The starting design is a 66-residue helical minibinder that rests its first and third helices against a bacterial acyl carrier protein. All structures and binding effects described here are computed predictions, not experimental findings.

Target sequence: MTPEAIRAAVLSILGGIAPEVDLAAIRPDADLRDALDIDSMDFLRFVVRLDERLGVSVPEKDYARVRTLASCIAYLSERGASERGPPRPG

Starting design: SIFDLVRAAEKYEDAVLAEAQKMKAAGASEEEIDAYFEEAKVTLRKMGVPEEHIANVIRRLKFRVQ

Predicted complex (target, then binder):
Amino acid sequence: MTPEAIRAAVLSILGGIAPEVDLAAIRPDADLRDALDIDSMDFLRFVVRLDERLGVSVPEKDYARVRTLASCIAYLSERGASERGPPRPG
Amino acid sequence: SIFDLVRAAEKYEDAVLAEAQKMKAAGASEEEIDAYFEEAKVTLRKMGVPEEHIANVIRRLKFRVQ
Repeated sequence: MTPEAIRAAVLSILGGIAPEVDLAAIRPDADLRDALDIDSMDFLRFVVRLDERLGVSVPEKDYARVRTLASCIAYLSERGASERGPPRPG
Repeated sequence: SIFDLVRAAEKYEDAVLAEAQKMKAAGASEEEIDAYFEEAKVTLRKMGVPEEHIANVIRRLKFRVQ
């Protein structure tokens, strides 16, 4: 996947977790937990969704690498993210 | 495991949203829907979901049903 496609998929996942958030306002270097007001369970749900949608299993040692939008896109690109099927309905 | 809880809570939350949307479409009052959300909080608490997450779930449910 291109970085642009990965970005769109990540934003889609985040919108499903925190639907009240303005996704366009997320700064690339902002900590996603702070920017989205998501808690620890929301973050774990995000990790689960990355595996389901993009086929990338993020081990706990790598959680720090997926805490910003920019670092998450870079991490997923390194790990060969690929579209895994239609988005999960909400 | 924590991932089992995450998945179970998500499945339950999705069911709560679907039921609340159905209630609204059938003409349920805001008070009736709020009472249903209070029941959902009790269930999430019994499952072991942290209070911080329960609060976020309810806030988002109210946003999505509005």

Residues belong to the binder unless marked as the target's. On helix 1, I2, F3 and V6 cover a hydrophobic patch formed by target M41, L44 and V48, while E10 and E13 pair with target R45. On helix 3, H53 and N56 hydrogen-bond to target D39, R59 and R60 meet acidic side chains, and F63 and R64 lie against target P19.

## Trial 1: E10A, D34N

On helix 1, E10 forms salt bridges with target R45 and R49; D34, on helix 2, has no steady target contact. What do E10A and D34N do?

Result: The variant is a better predicted binder and becomes the current lead. A10 still touches target R45, D14 takes over both salt bridges, and P50 meets target M41, though I2, E52 and R60 each lose a contact. Alanine may leave the arginines room to pair with D14.

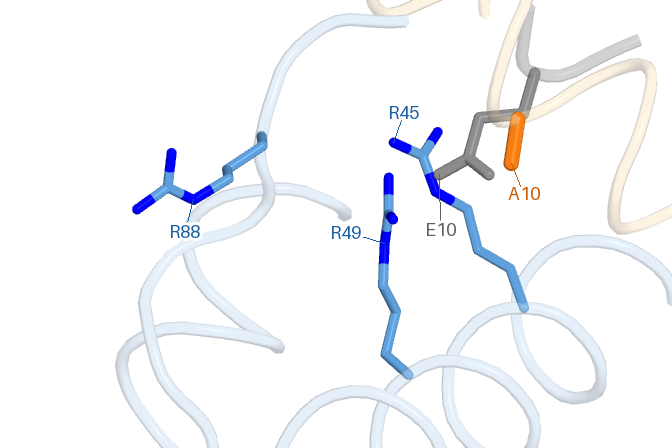
E10A beside target R45, R49 and R88, with the old side chain gray, the new one orange and target residues blue. In every panel, a dashed line is a polar contact in that particular model; the text counts only contacts that most of the models share.

## Trial 2: D14E, P50A

D14 now pairs with target R45 and R49, and loop residue P50 touches target M41. How do D14E and P50A fare?

Result: This design is expected to be a stronger binder, and both changes carry forward. E14 keeps both bridges, while A50 leaves the interface. Glutamate's longer reach or a more flexible loop might help.

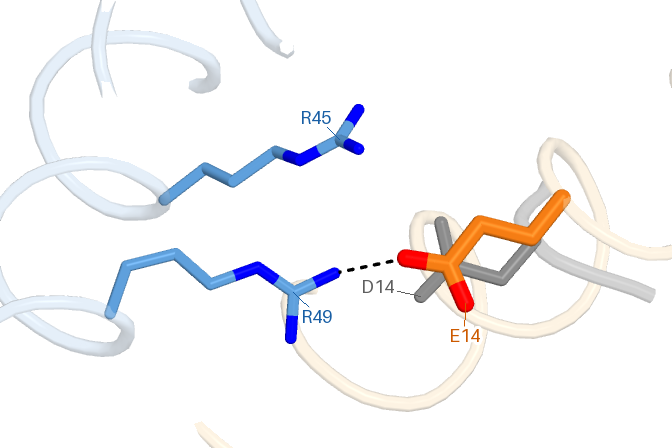
D14E with target R45 and R49.

## Trial 3: L5V, R7E

On helix 1, L5 touches target M41 and R7 lies against target V48. What follows from L5V and R7E?

Result: The pair gives a far poorer predicted binder. V5 only grazes target M41. E7 bridges to target R45 but sits near target E52, and E13 and E14 each lose a bridge. Repulsion and lost packing may both contribute.

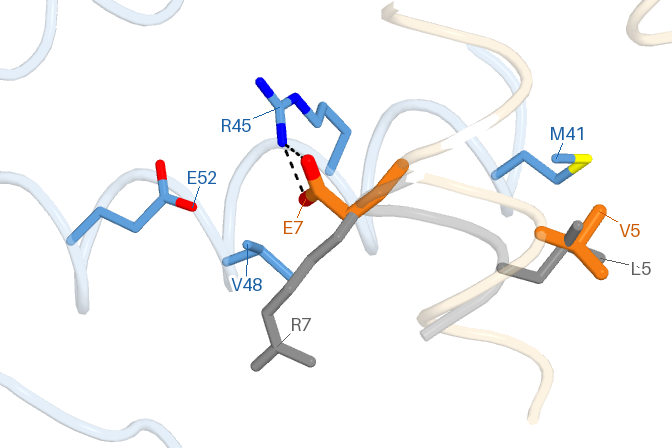
R7E and L5V with target M41, R45, V48 and E52.

## Trial 4: V6W, V49Y, R60D

V6 nestles among target M41, L44 and R45, loop residue V49 touches target M41, and R60 pairs with target D42. What happens with V6W, V49Y and R60D?

Result: A much weaker binder is expected, with no reliable placement on the target. The large rings may crowd the patch, and D60 may repel target D42.

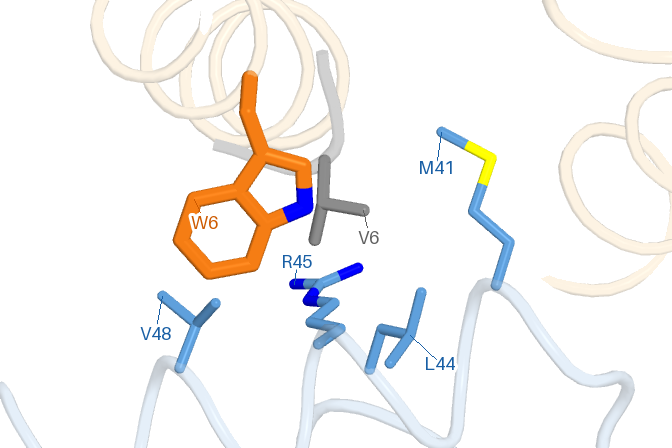
V6W laid onto the earlier design's pose, with target M41, L44, R45 and V48.

## Trial 5: H53Q, Q66R

H53 lies against target D39 and M41, hydrogen-bonding to the aspartate; terminal Q66 has no steady partner. What about H53Q with Q66R?

Result: This is a far poorer predicted binder. Q53 retains only target M41, and R66 finds no partner, so losing the hold on target D39 is a plausible cause.

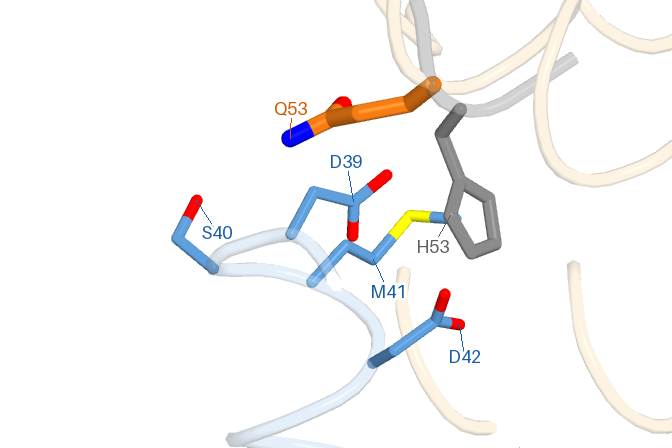
H53Q with target D39, S40, M41 and D42.

## Trial 6: V6I, H53Q, F63V

V6 sits in the hydrophobic patch, H53 holds target D39, and F63 covers target P19 and E20. How do V6I, H53Q and F63V perform?

Result: The variant is expected to be a much weaker binder. I6 adds target V48, but L5 and V49 lose target M41, and V63 loses target E20. Here Q53 does hydrogen-bond to target D39, suggesting that this bond cannot make up for disturbed packing.

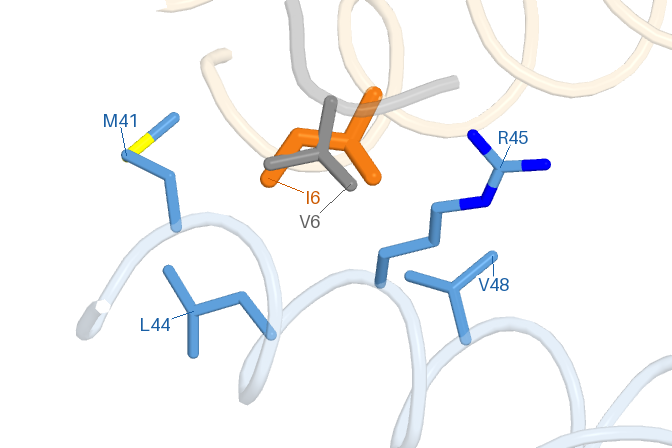
V6I with target M41, L44, R45 and V48.

## Trial 7: A10D, N34D

A10 touches target R45, and N34 lies outside the interface. What do A10D and N34D bring?

Result: They yield a poorer predicted binder, although D10 bridges to target R45 and R49. L5 loses target M41. Extra ion pairs may not repay the cost of stripping water from aspartate, which also suits helices less than alanine does.

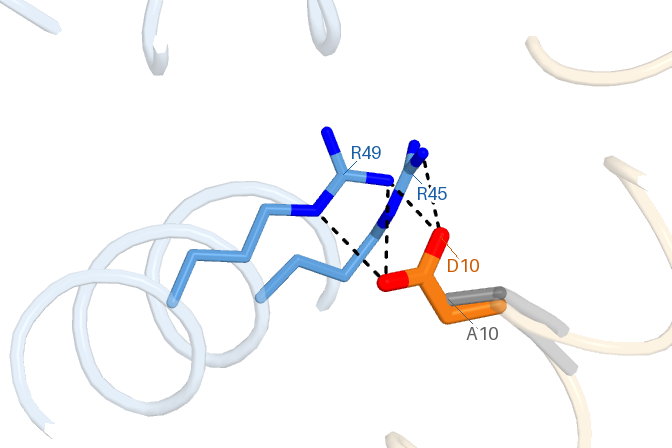
A10D with target R45 and R49.

## Trial 8: R7L, H53K

R7 rests on target V48, and H53 on target D39 and M41. What is the effect of R7L and H53K?

Result: A far weaker binder is expected, and its position is uncertain. Lysine complements aspartate in charge but may not reproduce the fit of histidine's ring; R7L could also contribute.

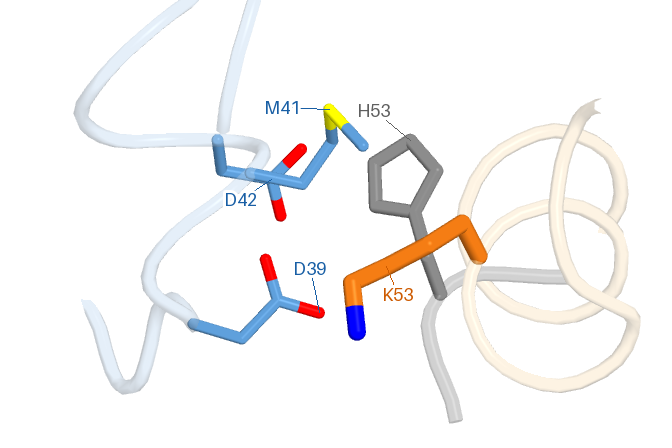
H53K with target D39, M41 and D42.

## Trial 9: R59G, R60L, R64H

On helix 3, R59 grazes target E20, R60 pairs with target D42, and both R60 and R64 touch target P19. How do R59G, R60L and R64H compare?

Result: The design is a much poorer predicted binder, with no dependable bound arrangement. Removing three arginines probably reduces attraction to this acidic surface, and glycine may loosen the helix.

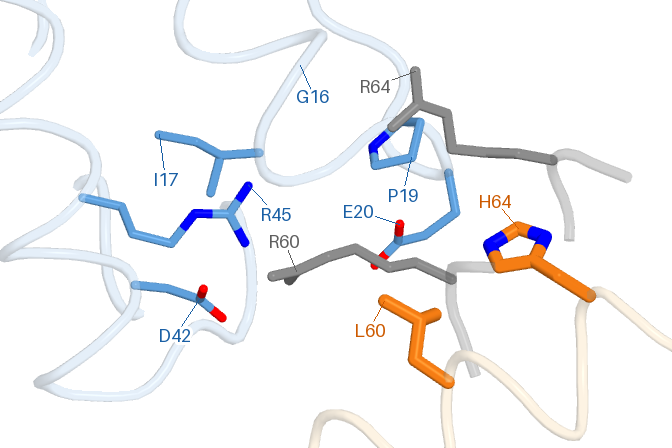
R60L and R64H with target P19, E20, D42 and nearby residues.

## Trial 10: R7E, F63R

R7 contacts target V48, while F63 spans target P19 and E20. What comes of R7E with F63R?

Result: It is expected to be a far weaker binder. E7 keeps target V48 but approaches negatively charged target E52, and R63 loses target P19. Repulsion and lost ring-on-proline packing are both likely costs.

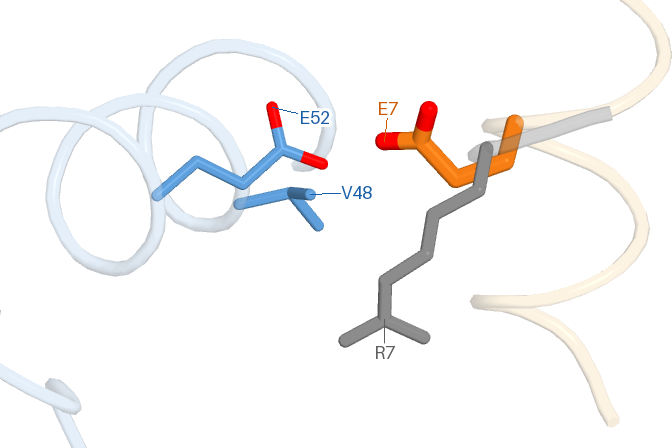
R7E with target V48 and E52.

## Trial 11: F3W, A10D, F63K

F3 covers target L44 and V48, A10 touches target R45, and F63 covers target P19 and E20. What do F3W, A10D and F63K do?

Result: A much poorer predicted binder emerges. W3 adds target V47 and D10 gains salt bridges, but K63 has no steady contact. Losing that aromatic ring may outweigh the gains, though no change is isolated.

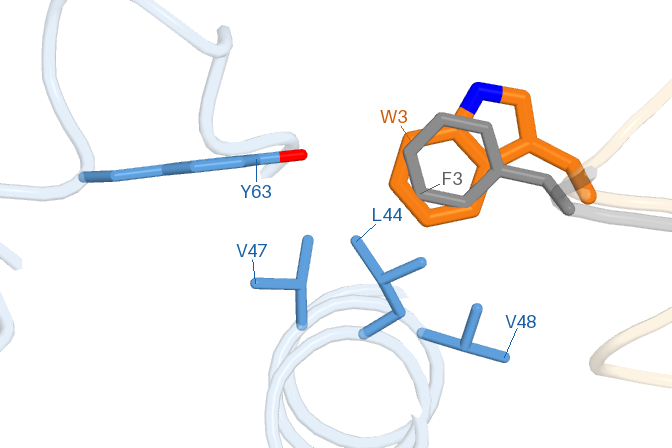
F3W with target L44, V47, V48 and Y63.

## Trial 12: V6F, N56H

V6 fits among target M41, L44 and R45, and N56 hydrogen-bonds to target D39. How do V6F and N56H fare?

Result: The variant is expected to be a much weaker binder and cannot be placed reliably. Either larger side chain may be too bulky for its site.

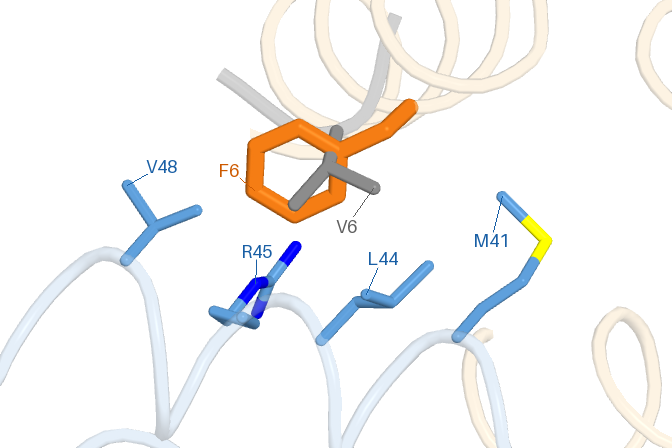
V6F with target M41, L44, R45 and V48.

## Trial 13: F3D, N56D

F3 lies on target L44 and V48, while N56 bonds to target D39. What follows from F3D and N56D?

Result: This is a far poorer predicted binder. D3 leaves the hydrophobic patch, and D56 puts negative charge beside target D39 and D42, probably turning a hydrogen bond into repulsion.

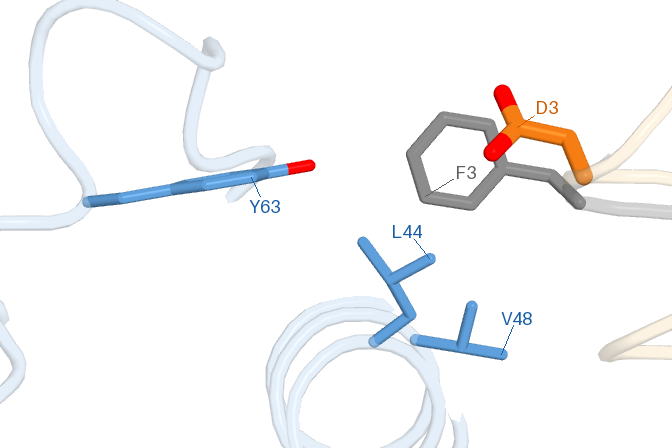
F3D with target L44, V48 and Y63.

## Trial 14: V49F, E52R, H53L

V49 touches target M41, the binder's E52 grazes target D39, and H53 contacts both. What about V49F, E52R and H53L?

Result: A weaker binder is expected. F49 loses target M41 and L53 loses target D39. New salt bridges, from R52 to target D39 and from R7 to target D51 and E52, may partly compensate.

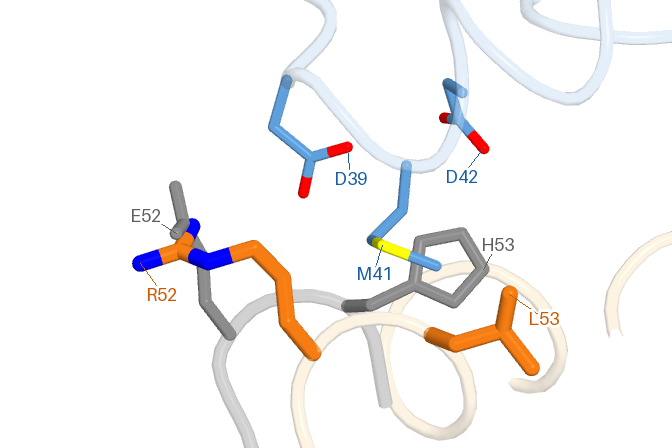
H53L and E52R with target D39, M41 and D42.

## Trial 15: A10M, H53I

A10 sits against target R45, and H53 bonds to target D39. How do A10M and H53I perform?

Result: They give a much poorer predicted binder with no trustworthy placement. Isoleucine's side chain cannot hydrogen-bond, and methionine may crowd target R45.

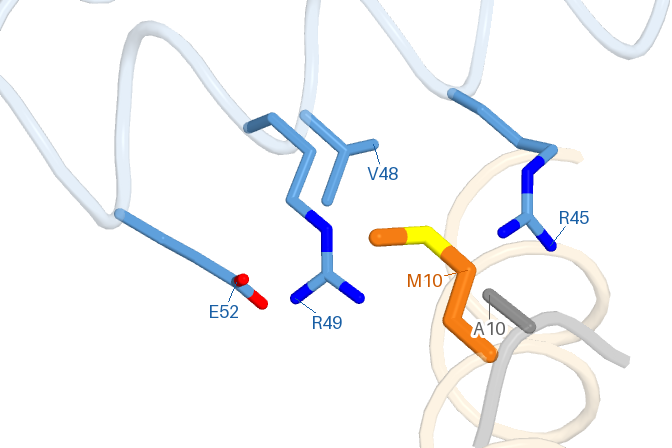
A10M with target R45, V48, R49 and E52.

## Trial 16: K11A, L17N, K62H

K11 and L17 on helix 1, and K62 on helix 3, make no steady target contact. What do K11A, L17N and K62H do?

Result: The design is a better predicted binder and becomes the current lead. The new residues also lack steady contacts, so the interface does not explain the gain.

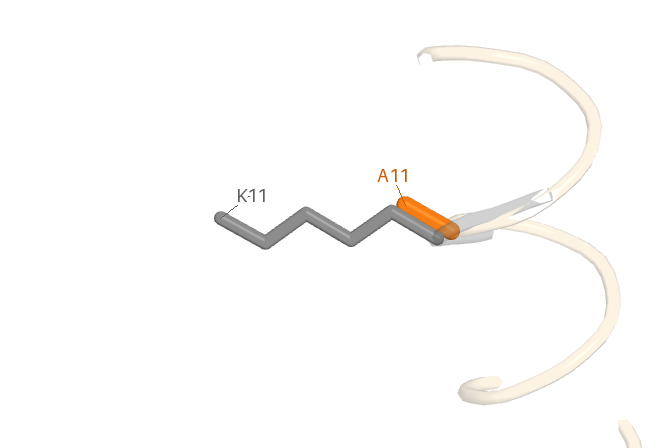
K11A, with no target residue close enough to draw.

## Trial 17: R7E, A10E

R7 touches target V48, and A10 touches target R45. What happens with R7E and A10E?

Result: The variant is expected to be a far weaker binder than the current lead. E7 loses target V48 and lies near target E52, probably repelling it. E10 bridges to target R45 and R49, but E14 loses both, suggesting that they compete.

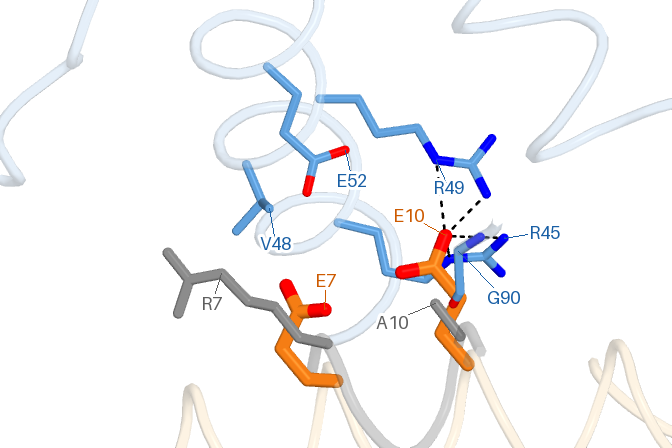
A10E and R7E with target R45, V48, R49 and E52.

## Trial 18: E14R, F63Y

E14 pairs with target R45 and R49, and F63 covers target P19 and E20. How do E14R and F63Y compare?

Result: This is about as good a predicted binder, and the current lead stays. Y63 preserves the ring's contacts. R14 loses the bridges and touches target R88, with like charge there and at target R45. The bridges may be dispensable, or tyrosine may offset their loss.

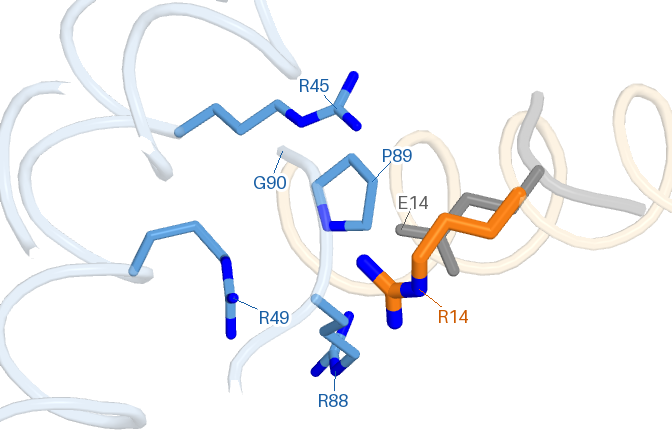
E14R with target R45, R49, R88 and nearby residues.

## The final design

The best design comes from trial 16 and carries E10A, K11A, D14E, L17N, D34N, P50A and K62H. It is a far better predicted binder than the start, with a confidently modelled interface.

Final sequence: SIFDLVRAAAAYEEAVNAEAQKMKAAGASEEEINAYFEEAKVTLRKMGVAEEHIANVIRRLHFRVQ

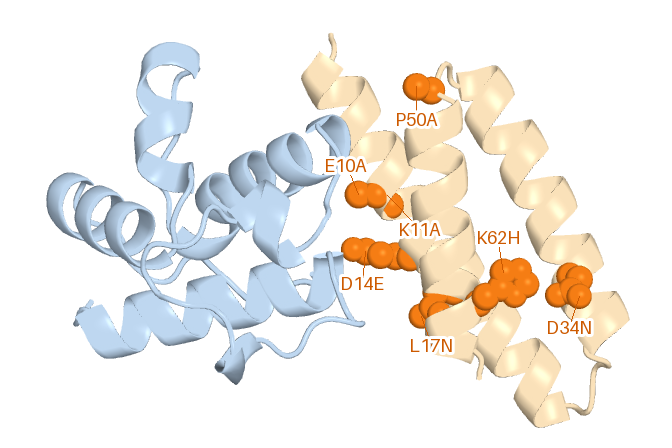
The final complex, with the target pale blue, the binder pale orange and side chains that differ from the start as orange spheres.

## What this target wants

Because every trial combines changes, preferences at single positions are inferences. On helix 1, the predictions favor hydrophobic F3 and compact V6 over target M41, L44 and V48, with R7 alongside. They also favor small A10 against target R45, with E13 and E14 supplying salt bridges, although E14 may be replaceable.

In the loop and helix 3, they favor V49 on target M41, hydrogen-bond donors H53 and N56 at target D39, arginines facing target E20 and D42, and an aromatic ring at binder position 63 over target P19.

The predictions disfavor variants with acids at binder positions 3, 7, 10, 56 or 60, bulkier residues at 6 or 49, any tested replacement of H53, or a nonaromatic residue at 63.